# Mutating a nanobody against an FeS cluster biogenesis domain-containing protein

The target was an FeS cluster biogenesis domain-containing protein from Eubacteriales.

Target sequence: MSIELTQAAKDQLDKMLSDDRYMRIALNKTGCCNFTLDFYVDRMRSKDELIDVDGYGFLISELEKPILDSVVKIDYGRKGIFKDFRAVMR

Starting nanobody, numbered sequentially along the chain: QVQLQESGGGLVQPGGSLRLSCTASESIFNLVFMGWYRQISGKERELVARITTAKGKTDYSDSVKGRFTITRDNTKNTVYLQMNSLKRGDTAVYYCNAFLWRGSRFSLIWGQGTQVTVSS

All structures and binding outcomes here were computed, not measured.

## V32->W + F106->W + L108->W

The binder's V32, in CDR1, rested against the target's I67. In CDR3, F106 nestled among target residues F35, T36, L37, I67 and M89, and F106 and L108 made backbone hydrogen bonds with the target's F35 and C33, respectively.

Probably, these mutations left the binder holding the target far less tightly, as the variant had no reliable predicted placement. Three tryptophans may have been too bulky, though none was tested alone.

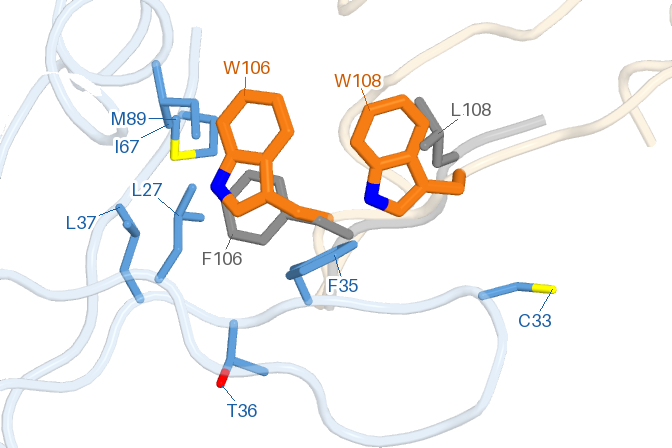
F106->W and L108->W near target C33, F35, L37 and I67, with old side chains gray, new ones orange and target residues blue. Throughout, dashed lines are the polar contacts of just the one model drawn; some don't hold up in repeat predictions, and the text doesn't count them.

## A54->L + W101->L

In the starting sequence, A54 of CDR2 touched the target's D69, and W101 of CDR3 lay against the target's M89.

For this pair, the predicted binding verdict was strongly unfavorable, with no dependable model of the complex. Leucine could have crowded the aspartate at one site or covered the methionine poorly at the other.

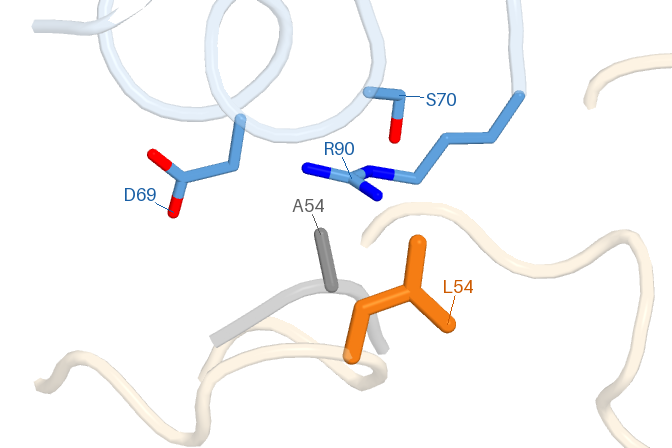
A54->L beside target D69, S70 and R90.

## T52->I + F99->L + W101->Y

The binder's T52, in CDR2, met the target's helical P66. F99, in CDR3, sat among the target's hydrophobic L27, F35 and I67, while W101 covered M89.

Benchmarked against the parent sequence, this variant ranked lower for predicted binding. I52 and Y101 kept their partners, but L99 no longer reached F35. Elsewhere, binder V32, F33 and Y37 gained contacts with target P66, L63 and E62, respectively. Losing F35 may have outweighed those gains.

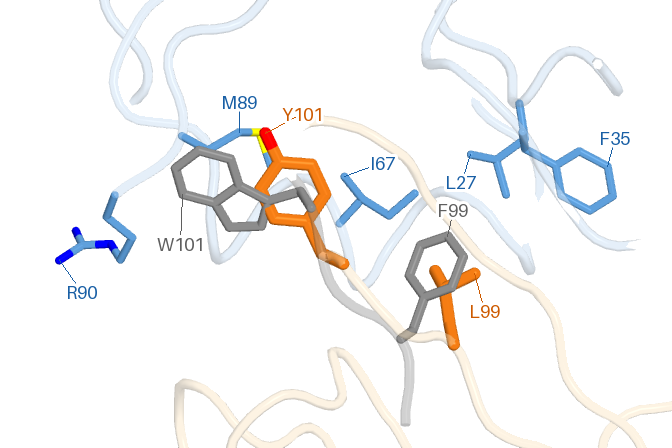
F99->L and W101->Y with target L27, F35, I67 and M89.

## W101->Y

This variant changed only the CDR3 tryptophan that leaned on the target's M89.

Predicted affinity improved over the parent sequence, and W101->Y was carried forward. Tyrosine held on to M89 and added a hydrogen bond to the backbone of the target's R90. A smaller ring with a polar tip plausibly suited this spot. The previous decline therefore probably involved T52->I, F99->L or both.

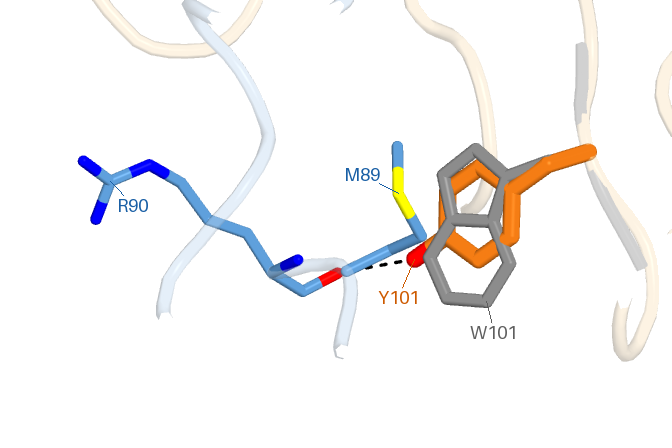
W101->Y next to target M89 and R90.

## K55->H + S107->P

In the new parent sequence, K55 of CDR2 lay against the target's D69 and hydrogen-bonded to it through its own backbone. S107 of CDR3 hydrogen-bonded to the target's N34.

The pair seemed to diminish predicted affinity sharply, and the binding arrangement became uncertain. Histidine carries less positive charge than lysine, and proline has no hydroxyl, but this variant could not separate their effects.

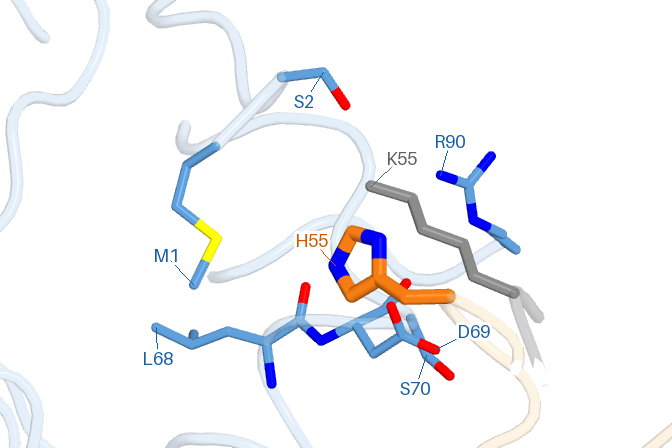
K55->H near target D69, S70 and R90, with the variant laid onto the earlier design's pose.

## G56->K + S107->T

The binder's G56, in CDR2, only grazed the target's D69, while S107 supplied the hydrogen bond to N34.

Scoring this variant suggested much poorer binding, with no trustworthy docked structure. Glycine permits turns that lysine resists, and threonine branches right beside the backbone, so either mutation might have distorted its loop.

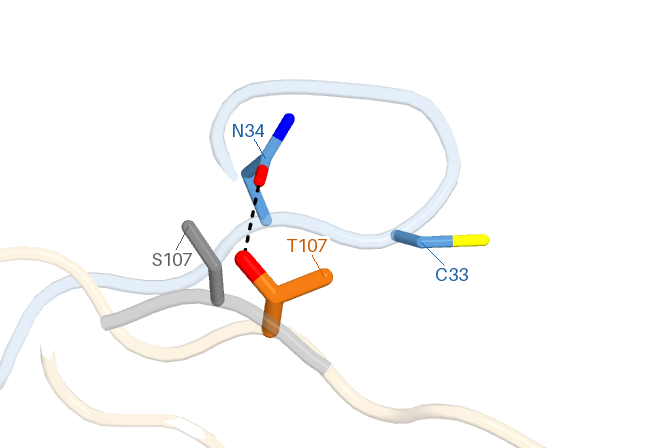
S107->T beside target C33 and N34.

## S107->P

Here proline alone replaced the binder serine that bonded to the target's N34, between the backbone-pairing F106 and L108.

The binder probably gripped the target far less tightly, and the prediction could not settle on a complex. Proline lacks a backbone NH and restricts the chain's shape, which likely disrupted pairing with the target's C33–F35 stretch. This mutation was enough to account for the K55->H + S107->P result.

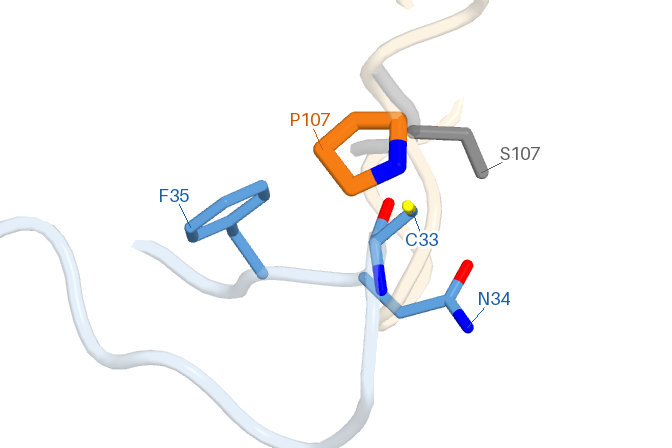
S107->P along target C33, N34 and F35, with the variant laid onto the earlier design's pose.

## V32->Q + K55->D

The binder's V32 made a nonpolar contact with the target's I67, and K55 sat against D69.

Looking at these mutations, the computed verdict on binding was very unfavorable, and the nanobody's position was unresolved. A polar amide beside isoleucine and a negative charge beside aspartate were both plausible liabilities.

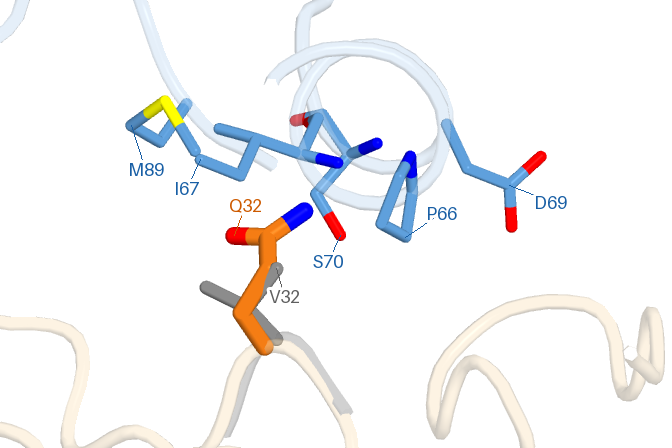
V32->Q near target P66, I67 and D69, with the variant laid onto the earlier design's pose.

## R105->Q

The binder's R105, in CDR3, brushed lightly past the target's T30, N34, F35 and T36.

Against the parent sequence, the variant ranked about equally for predicted binding and was not kept. Glutamine still skimmed T30, F35 and T36, suggesting that arginine's charge contributed little among these uncharged neighbors.

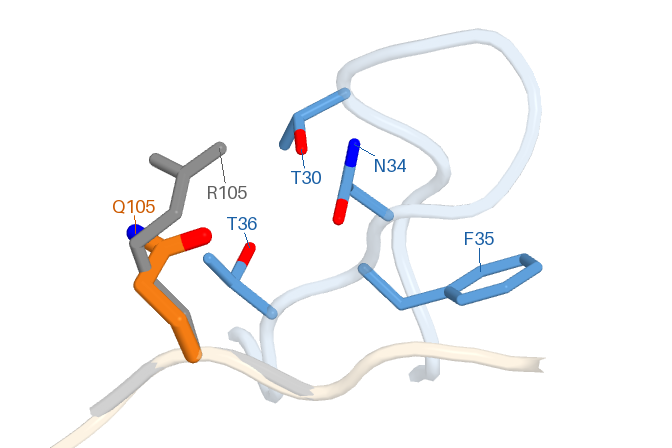
R105->Q with target T30, N34, F35 and T36.

## F33->Y + K55->H + L108->A

The binder's F33, in CDR1, rested on the target's P66. K55 contacted D69, and L108 paired with the backbone of C33.

Predicted affinity declined from the parent sequence. Y33 and A108 preserved the old contacts and H55 made additional hydrogen bonds with D69, while the binder's Y101 lost its bond to R90. These contacts did not clearly explain the decline, though the added hydroxyl at 33 or the smaller side chain at 108 might have contributed.

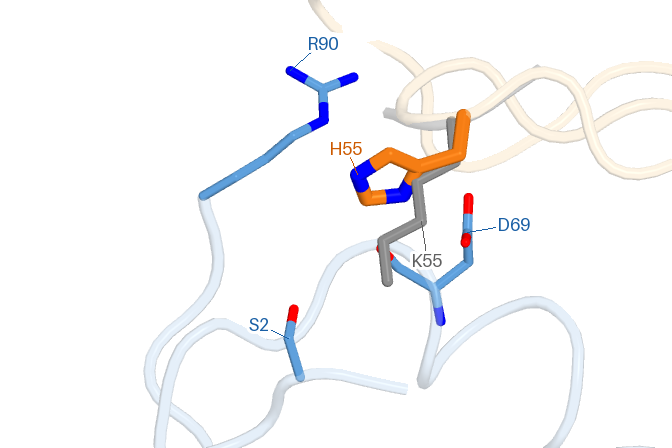
K55->H among target S2, D69 and R90.

## R105->Q + S107->P + L108->A

All three CDR3 residues followed the same stretch of the target: R105 lightly touched T30 and N34–T36, S107 bonded to N34, and L108 paired with C33.

Together, the mutations appeared to weaken modelled affinity greatly, leaving no credible bound arrangement. Proline was the likeliest cause, having done the same by itself.

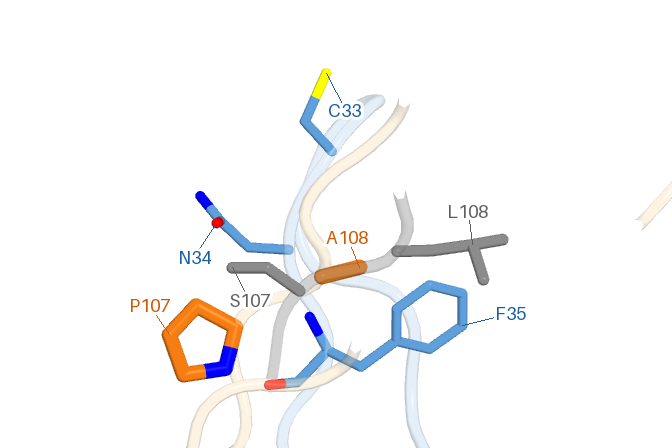
S107->P and L108->A beside target C33, N34 and F35.

## V32->Y + F99->P + F106->V

The binder's V32, F99 and F106 converged on the target's I67, and both phenylalanines also contacted F35.

Scoring pointed to far poorer binding, and the complex could not be modelled with confidence. Removing both rings probably stripped cover from the target's hydrophobic patch, while proline may have bent CDR3 and tyrosine crowded position 32.

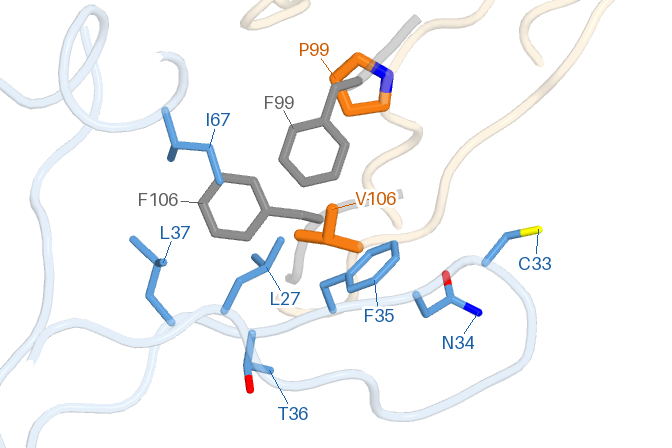
F99->P and F106->V with target L27, F35, L37 and I67, the variant laid onto the earlier design's pose.

## F33->L

This mutation replaced the CDR1 phenylalanine that lay against the target's P66.

In all likelihood, it left the binder attached far less tightly, with no convincing predicted orientation. Aromatic faces stack well on proline, and leucine offers no such face. That inference also fitted the earlier tyrosine variant, which ranked lower but kept the P66 contact.

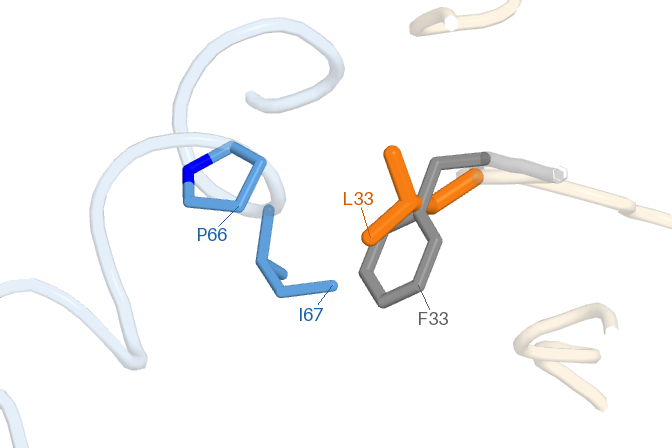
F33->L next to target P66 and I67.

## K57->R + R105->Q + S107->H

The binder's K57, in CDR2, formed a salt bridge with the target's D69. R105 skimmed the target around T36, and S107 bonded to N34.

For this combination, the predicted binding verdict was favorable, and all three mutations entered the parent sequence. Q105 settled against T36, H107 kept the N34 hydrogen bond, and R57 touched D69 without the salt bridge. The binder's K55 and Y101 lost their hydrogen bonds to D69 and R90, so those bonds were evidently dispensable. A closer fit along CDR3 may have helped, but R105->Q alone had been neutral and the other two mutations were not isolated.

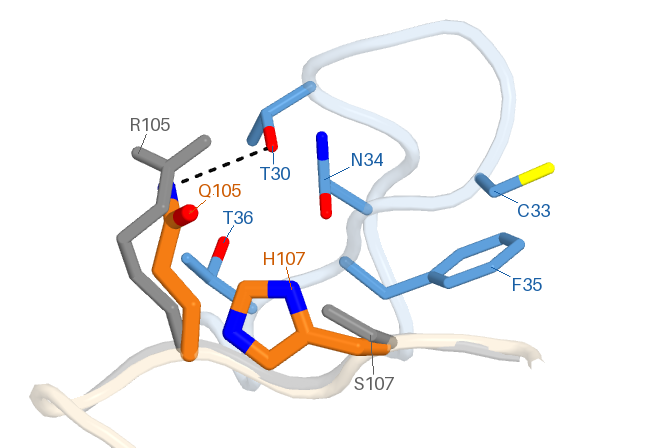
R105->Q and S107->H along target T30, N34, F35 and T36.

## T52->Q + F99->L + Y101->R

The binder's T52 now touched the target's P66 and hydrogen-bonded to D69. F99 contacted L27, F35 and I67, and Y101 lay on M89.

Compared with the parent sequence, this variant ranked far lower for predicted binding. Q52 kept only P66 and L99 only I67, while binder R57 and F106 lost target D69 and L37. R101 touched M89 and bonded to R90's backbone, and new contacts appeared with target E62, L63 and P66. As in the earlier variant with L99, the binder seemed to shift toward those residues at the expense of the hydrophobic patch.

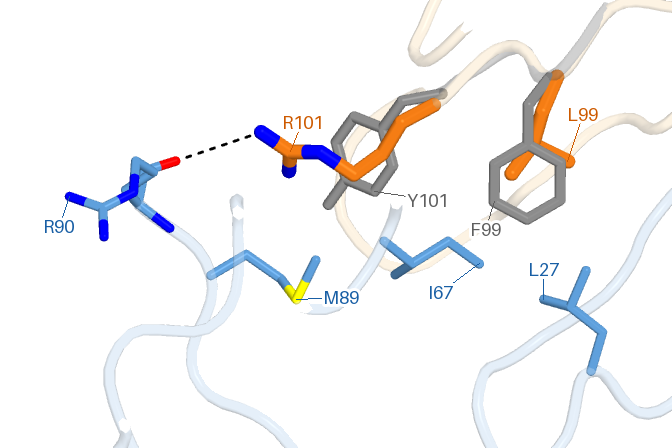
F99->L and Y101->R with target L27, I67, M89 and R90, the old binder laid onto the new pose.

## Y101->F + L108->H

The binder's Y101 rested on the target's M89. L108 paired with the backbone of C33 and, in this parent sequence, also leaned on F35.

Computed affinity fell below that of the parent sequence. F101 retained M89 and H108 retained F35, but the backbone bond to C33 disappeared. That loss was a plausible cause, although the missing tyrosine hydroxyl could also have mattered.

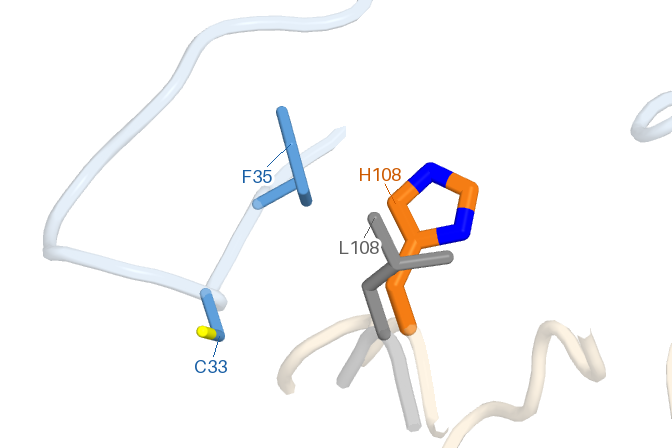
L108->H beside target C33 and F35.

## F99->E + Y101->M

These two CDR3 rings covered nonpolar target surface, F99 at L27, F35 and I67, and Y101 at M89.

The mutations seemed to reduce predicted affinity drastically, and no reliable complex emerged. Burying glutamate's charge among hydrophobic residues would be costly, though the methionine's share of the effect was unknown.

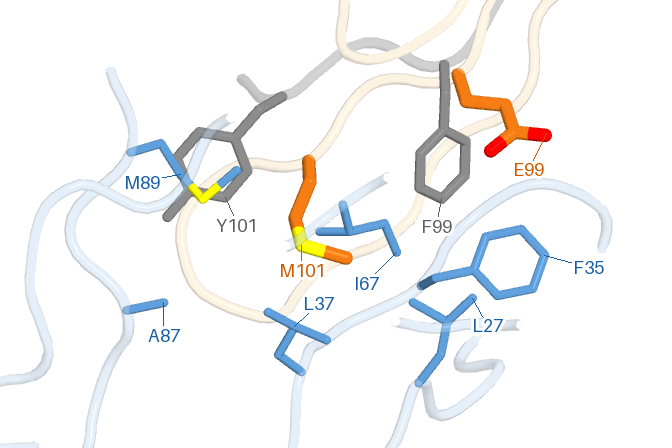
F99->E and Y101->M near target L27, F35, I67 and M89, with the variant laid onto the earlier design's pose.

## K55->H + F99->M

The binder's K55 now touched the target's D69 without a hydrogen bond, while F99 still met L27, F35 and I67.

Scoring the pair suggested better binding, and both mutations were carried forward. H55 hydrogen-bonded to the target's R90 and to both the side chain and backbone of D69. M99 gave up L27 but kept I67 and, unlike leucine, F35. Histidine's polar network and methionine's flexible, nonpolar reach could each have helped. Neither was isolated, and H55 had also bonded to D69 in a lower-ranked variant.

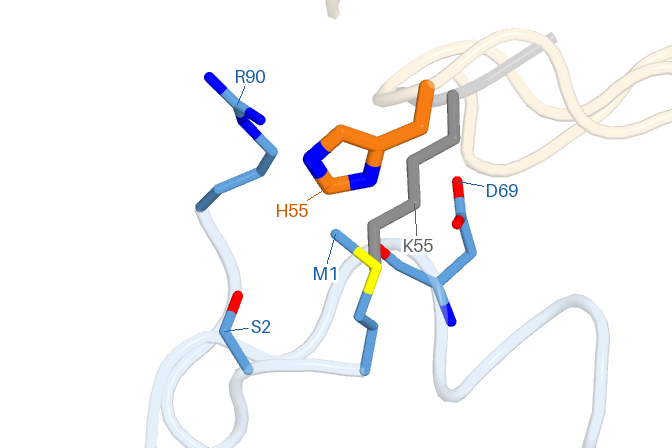
K55->H among target M1, S2, D69 and R90.

## M99->D

This mutation replaced the binder methionine lying against the target's F35 and I67.

Most likely, aspartate left the binder holding on far less tightly, and the modelled placement became unreliable. A short, charged side chain probably could neither fill this hydrophobic site nor shed its water cheaply, echoing the glutamate variant.

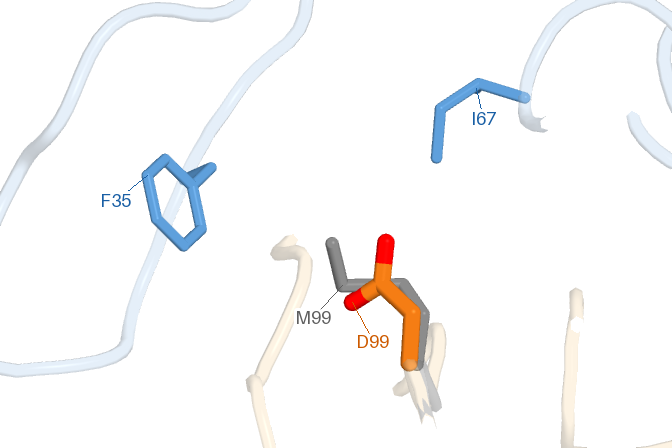
M99->D by target F35 and I67, with the variant laid onto the earlier design's pose.

## The best design and what the predictions favor

The best design carried K55->H + K57->R + F99->M + W101->Y + R105->Q + S107->H. It ranked far above the starting nanobody for predicted binding, with a confidently modelled interface.

Final sequence: QVQLQESGGGLVQPGGSLRLSCTASESIFNLVFMGWYRQISGKERELVARITTAHGRTDYSDSVKGRFTITRDNTKNTVYLQMNSLKRGDTAVYYCNAMLYRGSQFHLIWGQGTQVTVSS

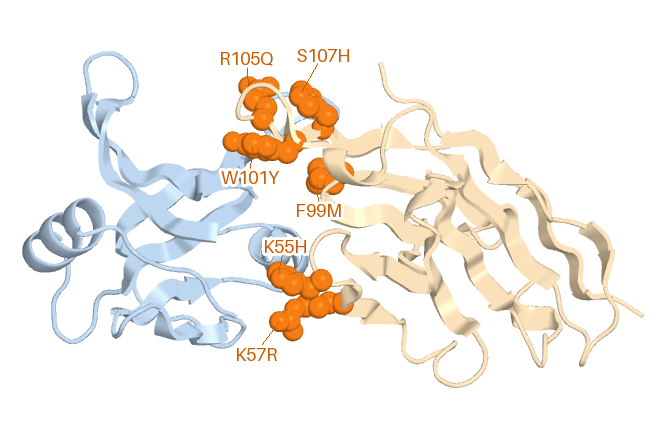
The final complex, with the target pale blue, the binder pale orange and side chains that differ from the start as orange spheres.

The predictions favored nonpolar cover over the target's F35, L37, I67 and M89. The binder supplied it with F106, a small hydrophobic V32, and a side chain at 99 that reached F35, either methionine or phenylalanine. Tyrosine beat tryptophan at 101, beside M89, and phenylalanine beat leucine at 33, against P66.

They also favored intact backbone pairing of binder F106 and L108 with target F35 and C33. Between them, serine or histidine at 107 could hydrogen-bond to N34, while 105 accepted arginine or glutamine. Around the target's D69, the preferred CDR2 offered hydrogen bonds from T52 and H55 and a salt bridge from R57, which was present in the final model.

The clearest things to avoid were proline at 107, an acidic residue at 99 and leucine at 33, each predicted to be highly damaging in a single mutation. Added bulk at 32, 54, 106 or 108, leucine at 99 and a negative charge near D69 also looked risky, although that evidence came only from combined mutations.